Mutating a minibinder against tRNA pseudouridine synthase C

The target was tRNA pseudouridine synthase C from a Rhodothermales bacterium, an enzyme of the family that converts uridine to pseudouridine in RNA. The sequence used may represent a single domain.

Target sequence: MSKPAGMQVHRQHRGDSGPFLLQWVRDHVGFRVYPVHRLDKPTSGLMVFAATSAAAATLSEAFRERQVQKSYRAIVRGHLDGDGSIDYALGPVRDRFSTSSDEKRSAVTDYRVLQRSEVPVPVGRYQTARYSLVDLRPRTGRRHQLRRHMKHVFHPIIGDRKYGDRDHNRFVTELGFSRLALCSVELSIDSLGISRSIPMDAELSLLANELQLRSND

The starting design was a helical minibinder of 93 residues: MTITRKNLIRVLQRALRYAARNPRDRSLQRRAHALMLMLVRRYGRQIAAHGSRASKRLIRRLARLLRTSGPSRRVNRRLERIADELAGIPDND

Structure prediction before any mutation:
Amino acid sequence: MSKPAGMQVHRQHRGDSGPFLLQWVRDHVGFRVYPVHRLDKPTSGLMVFAATSAAAATLSEAFRERQVQKSYRAIVRGHLDGDGSIDYALGPVRDRFSTSSDEKRSAVTDYRVLQRSEVPVPVGRYQTARYSLVDLRPRTGRRHQLRRHMKHVFHPIIGDRKYGDRDHNRFVTELGFSRLALCSVELSIDSLGISRSIPMDAELSLLANELQLRSND
Amino acid sequence: MTITRKNLIRVLQRALRYAARNPRDRSLQRRAHALMLMLVRRYGRQIAAHGSRASKRLIRRLARLLRTSGPSRRVNRRLERIADELAGIPDND
Repeated sequence: MSKPAGMQVHRQHRGDSGPFLLQWVRDHVGFRVYPVHRLDKPTSGLMVFAATSAAAATLSEAFRERQVQKSYRAIVRGHLDGDGSIDYALGPVRDRFSTSSDEKRSAVTDYRVLQRSEVPVPVGRYQTARYSLVDLRPRTGRRHQLRRHMKHVFHPIIGDRKYGDRDHNRFVTELGFSRLALCSVELSIDSLGISRSIPMDAELSLLANELQLRSND
Repeated sequence: MTITRKNLIRVLQRALRYAARNPRDRSLQRRAHALMLMLVRRYGRQIAAHGSRASKRLIRRLARLLRTSGPSRRVNRRLERIADELAGIPDND
């Protein structure tokens, strides 16, 4: 049974390969689907696929023209202050010794702190471990943007092996969590009447609870 | 998600050591107790299923004590003794 293009709610763990996800979706729906955006391999959550090439062109244009509003849920190290915006240009992910004309491009991420916690376990040099559950809304789509922006403001995303904090990542590994604490949860395109949201995946929700970030008595 | 017995014990011992250093901070005592209870309830049965009879007994004692008692210096000392005894049991002999 064919569905209109542009809306697919997808709760999924991410393997190490994006092609597996595309093939899995095709096998599930029984027809060819077209990728129109990507997530980093370690990022979980909501993705949209197009059912036709015409829909793929429309959706791809919406992504290029920044008509897509996205929201991510993340657990970051430390207590991030309130709401804000990170306006910090990002270059390509490259060798740090390059002196070529690798131009930085505009990158903006809005954030909102949902909860903070202080876990009563020593981590690294600190007697307690501090965390924030945050909503991240990128206005741009640069490679590793959320991960690099959170490192830039000294609140790296938990479980990030490239930009993260080694001691805190070790701690959550001891709790059984060994991936990036970042999940795509909301996508909307007003011009196309598209709006989709999903809860945080089960693994991230469990970590938030263990870190005392989801205390809803 | 799952954790090893070694990691569960390590986290419990670290929380108890921190709680012992802050005996009058009631909020911290409650948060430490809640963390330990949650971890033992969530992972204790899995760990016990693959452990010795002694290991199962100690895990059940941890769970019972955490469920039936609030945080106190006396309760924390008992939890620490049980966790230390559990740590002393070989993983696979």

The site had two neighbouring parts. One was a largely nonpolar stretch of the target running from a strand into a loop, Glu118 to Pro122, with Gln127 and Thr128 nearby. The other was mostly helical, with Leu175 and Leu206 lying among the acidic side chains of Glu174 and Glu210. The binder covered both with its first two helices and its N-terminal loop. All structures and binding outcomes described here came from computation, and none was measured. Each variant was made from the working design, the best up to that point, and compared with it.

1. R14A gave a predicted loss. In the binder's first helix, Arg14 had packed against the target's Val121, hydrogen-bonded to the backbone of Pro122 and formed a salt bridge with Glu174. Alanine only grazed Val121 and Pro122, and a new hydrogen bond from the binder's Tyr43 to the backbone of target Leu175 did not make up the difference. Arginine probably suited this spot because its long stem could lie on a nonpolar surface while its charged tip reached an acid. The starting design remained the working design.

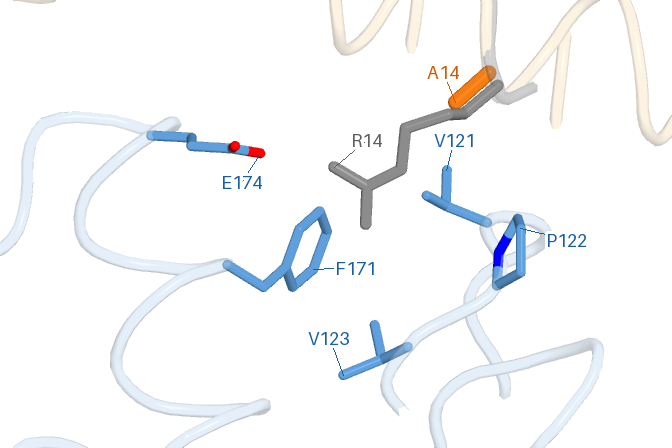
R14A near target Val121, Pro122 and Glu174, with the old side chain in gray, the new one in orange and target residues in blue. Dashes in these pictures mark polar contacts in a single prediction; only those that persist from model to model count as bonds in the text.

2. L35A made the binder less likely to bind, by the model. Leu35, in the second helix, had only light contact with the target's Val119, Val121, Glu210 and Gln212, and alanine retained just the touch on Gln212. Elsewhere, binder Arg14 lost its hydrogen bond to the Pro122 backbone, and binder Leu39 stopped packing against Glu210. The leucine may have filled space between the two parts of the site and steadied the side chains around it. It was kept.

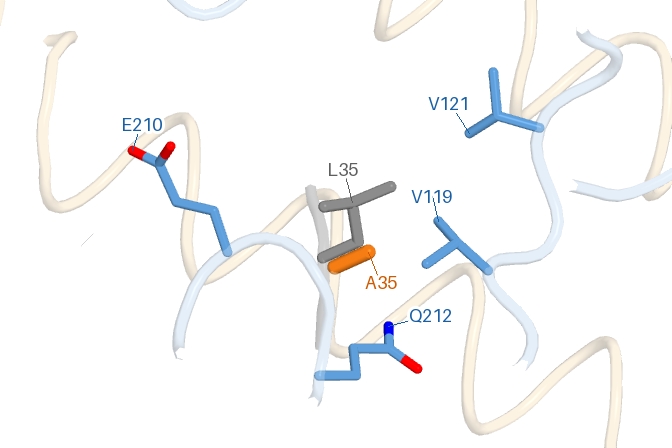
L35A with target Val119, Val121, Glu210 and Gln212.

3. Y18V produced a large predicted gain. Tyr18, in the first helix, had rested against the target's Pro120, Pro122, Gln127 and Thr128. Valine held on to the prolines and added Val121, while binder Arg14 now packed against Pro122 as well. A compact, branched hydrocarbon seems to have fitted this proline-rich loop better than a bulky ring, perhaps letting the helix settle more snugly. Y18V was carried forward into the working design.

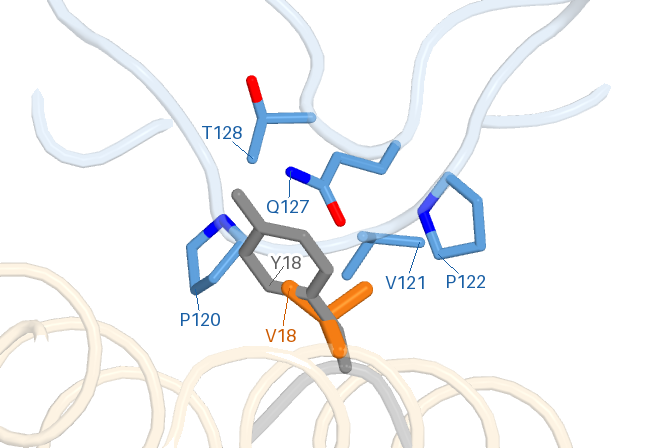
Y18V with target Pro120, Val121, Pro122, Gln127 and Thr128.

4. For N7G, the predicted effect was strongly negative. Asn7, in the binder's first helix, had packed against target Glu174, which glycine scarcely reached. Binder Arg10 picked up packing on that glutamate, but binder Arg31 lost a backbone hydrogen bond with target Gln212. Besides removing a contact, glycine's flexible backbone may have loosened the helix, and this variant could not separate the two effects. Asn7 stayed.

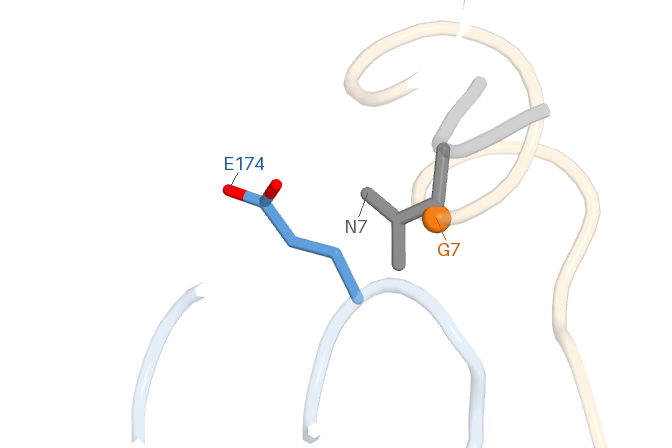
N7G beside target Glu174.

5. V18M brought a large predicted loss. The binder adopted a different pose, in which Met18 had left the valine's partners, target Pro120, Val121 and Pro122, and merely brushed Glu174. Methionine is nonpolar too, so hydrophobicity alone was evidently not enough. Taken with the tyrosine result, this suggested that a short side chain suited the space better than a long or bulky one. The working design kept Val18.

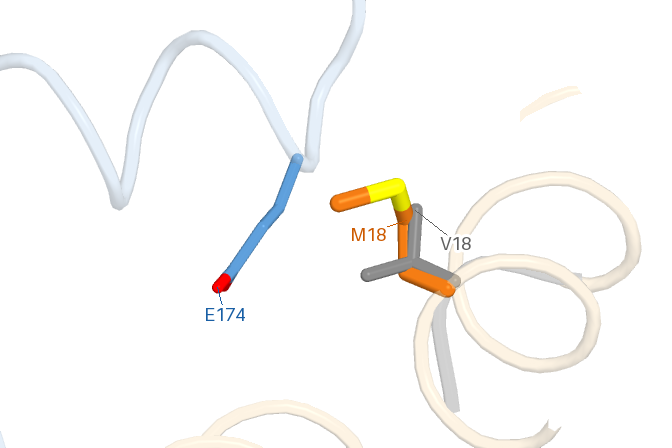
V18M and target Glu174, with the previous binder superimposed on the variant's pose.

6. With L28H, the binder was far less likely to bind, by the model. Leu28, in the second helix, had lain against the ring of target Pro120. The histidine variant could not be placed reliably on the target, so there were no new contacts to interpret. A flat, polar imidazole was plausibly a poor substitute for leucine's hydrocarbon surface against proline. The mutation was dropped.

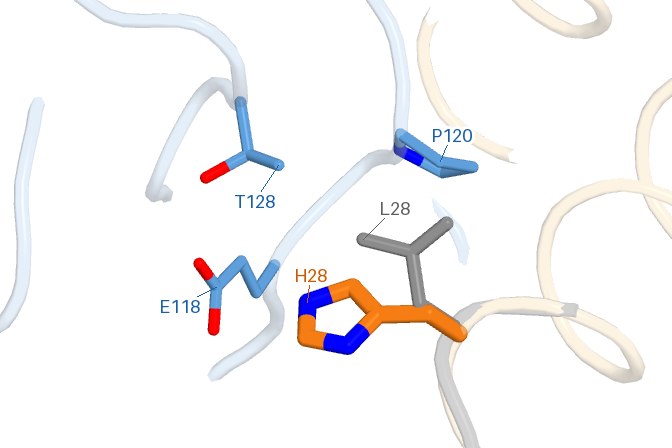
L28H near target Glu118, Pro120 and Thr128, with the variant superimposed on the earlier design's pose.

7. E80A left predicted binding essentially unchanged. Position 80 lay in the binder's fourth helix, and neither glutamate nor alanine made any lasting contact with the target. Removing a charge away from the interface apparently mattered little, and the working design stayed as it was.

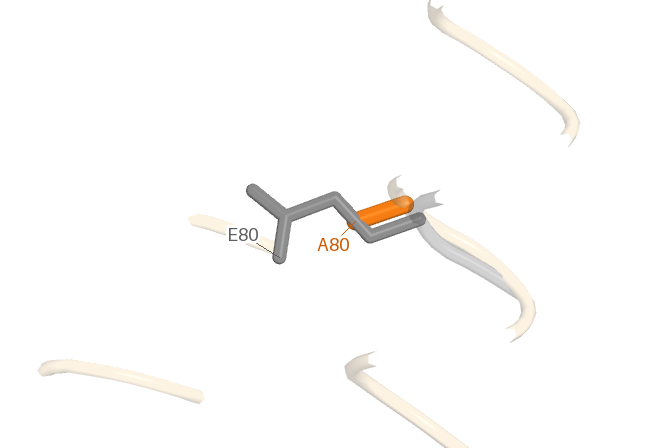
E80A, with no target residue close enough to be drawn.

8. A15V had a strongly negative predicted effect. Ala15, in the first helix, had been in faint contact with target Pro120 and Val121. With valine there, the binder took up another pose, and the new side chain only skimmed Glu174. The likely explanation was crowding: where a helix passes close to its partner, there may be room for a methyl group and little more. Valine's lower helix propensity could also have contributed. Ala15 was retained.

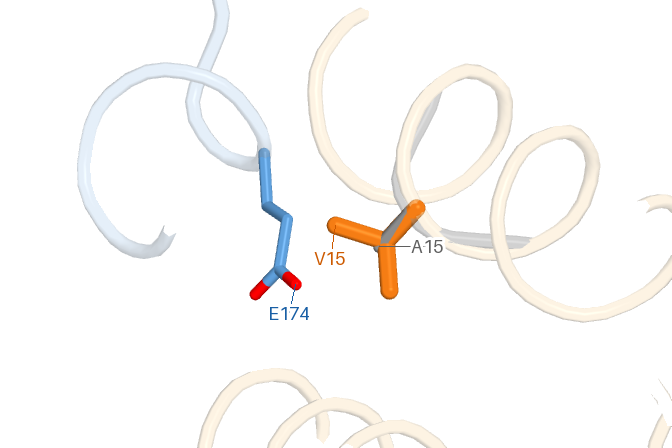
A15V and target Glu174, with the previous binder superimposed on the variant's pose.

9. G44A made the binder more likely to bind, by the model. Neither residue at this position in the second helix had a persistent contact with the target, but its neighbours changed theirs. Binder Arg42 gained a hydrogen bond to the backbone of target Leu175, while binder Tyr43 gave up its hydrogen bond and packing with Glu210. Binder Arg14 also lost its hydrogen bond to the Pro122 backbone. These exchanges did not clearly explain a gain. Alanine favors helix more than glycine does, so it may have firmed up this part of the binder. G44A joined Y18V in the working design.

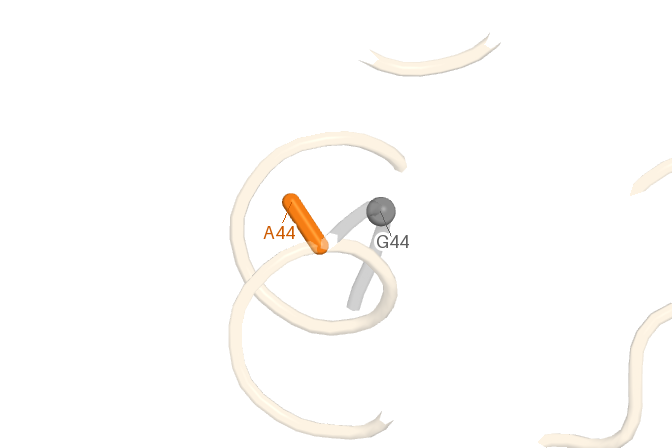
G44A, with no target residue near enough to be shown.

10. T2L yielded neither a predicted gain nor a loss. In the binder's N-terminal loop, both threonine and leucine made only glancing contact with target Leu175 and Gly176, so the extra hydrocarbon apparently found nothing to fill. The hydrogen bond from binder Arg14 to the Pro122 backbone returned without any evident benefit. The mutation was not adopted.

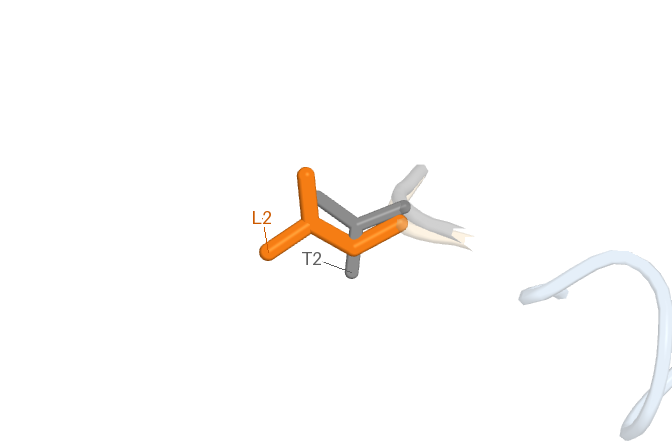
T2L, with no target residue within drawing range.

11. The predicted effect of R10N was neutral. Arg10, in the first helix, had formed a salt bridge with target Glu174 in the starting design, but in the working design it hardly touched that residue. Asparagine made no regular target contact, and binder Arg14 again recovered its hydrogen bond to the Pro122 backbone. With Arg14 already paired to Glu174, another positive charge there seemed dispensable. The working design was unchanged.

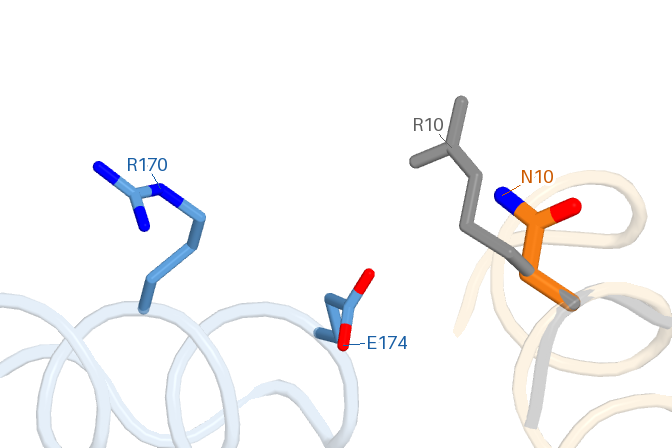
R10N with target Arg170 and Glu174.

12. A large predicted loss followed L28A. The leucine's packing on target Pro120 disappeared, alanine found no stable contact, and the binder moved to a different pose. Since both a polar ring and a small nonpolar side chain had fared badly here, the position appeared to need aliphatic character together with enough length to reach the proline. Leu28 remained.

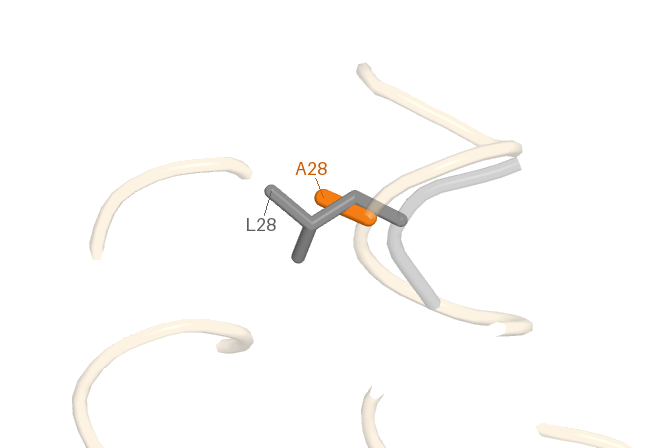
L28A, with the previous binder superimposed on the variant's pose and no target residue close enough to be drawn.

13. T2S left the binder about as likely to bind as before, by the model. Serine brushed target Leu175 and Gly176 just as threonine had. With a larger and a smaller replacement both tolerated, this loop side chain seemed to contribute little to the interface. Thr2 was left in place.

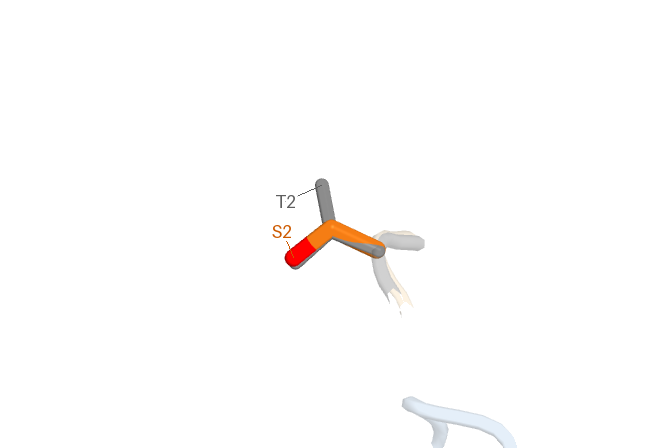
T2S, with no target residue near enough to appear.

14. I3M led to a large predicted loss. Ile3, in the binder's N-terminal loop, had packed against target Leu175, and with methionine no dependable binding pose emerged. The cause could therefore only be inferred. Isoleucine's branched, relatively rigid shape may have held the loop against the leucine in a way that a flexible, unbranched chain could not. The working design kept Ile3.

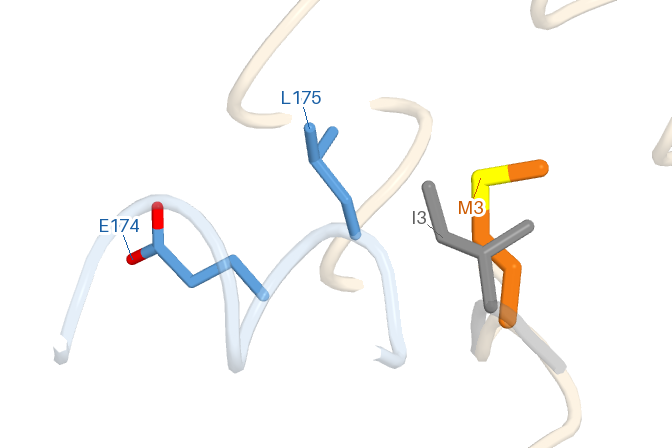
I3M near target Glu174 and Leu175, with the variant superimposed on the earlier design's pose.

15. R42F made the binder much less likely to bind, by the model. Arg42, in the second helix, had packed against target Leu206 and Glu210, formed a salt bridge with Glu210 and donated a hydrogen bond to the Leu175 backbone. Phenylalanine preserved only the packing on Leu206, and new packing between binder Leu35 and target Pro120 did not compensate. A ring could cover the leucine but had nothing to offer the carboxylate or the backbone carbonyl, which probably accounted for the loss. Arg42 was kept.

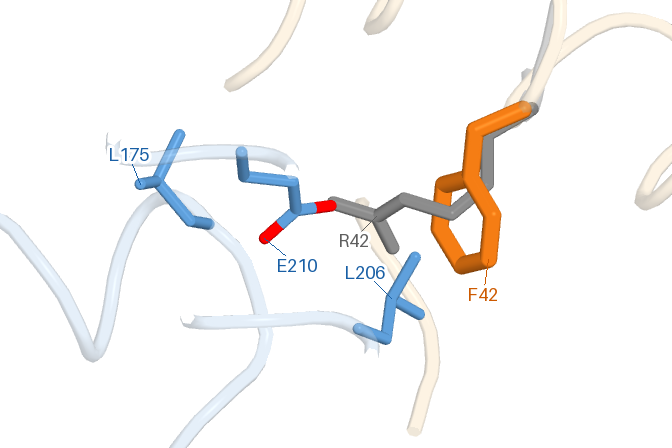
R42F with target Leu175, Leu206 and Glu210.

The best design overall was Y18V+G44A, a large predicted gain over the start, and its interface was modelled with confidence.

Final sequence: MTITRKNLIRVLQRALRVAARNPRDRSLQRRAHALMLMLVRRYARQIAAHGSRASKRLIRRLARLLRTSGPSRRVNRRLERIADELAGIPDND

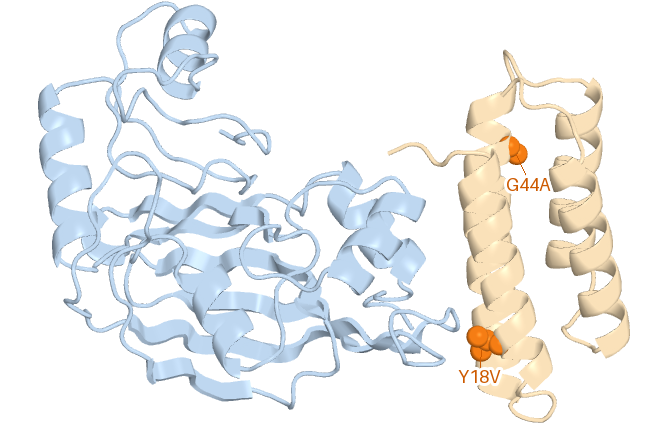
The final complex, with the target in pale blue, the binder in pale orange and the side chains that differ from the start as orange spheres.

Against the target's Pro120 to Pro122 loop, the predictions favored nonpolar side chains of closely matched size: a compact valine at binder position 18, a small alanine at 15 and a leucine at 28. They also favored Leu35 between the two parts of the site, branched Ile3 against target Leu175, and Asn7 over glycine beside target Glu174. At the target's Glu174 and Glu210, they favored binder Arg14 and Arg42, each combining nonpolar packing with a salt bridge. Binder Met1, Val11, Asn22, Arg31, Ala32, Met38 and Leu39 also contacted the target in the final model, but were never mutated, so their preferences remained unknown.

The predictions argued against adding bulk at binder positions 15 and 18, shrinking the leucines at 28 and 35, placing histidine at 28 or methionine at 3, and trading Arg14 or Arg42 for nonpolar residues. Glycine was the less favored choice at both helical positions where it was compared, including position 44, which lay off the interface. Positions 2, 10 and 80 tolerated the replacements tried, making them the likeliest places to vary the binder without a predicted cost.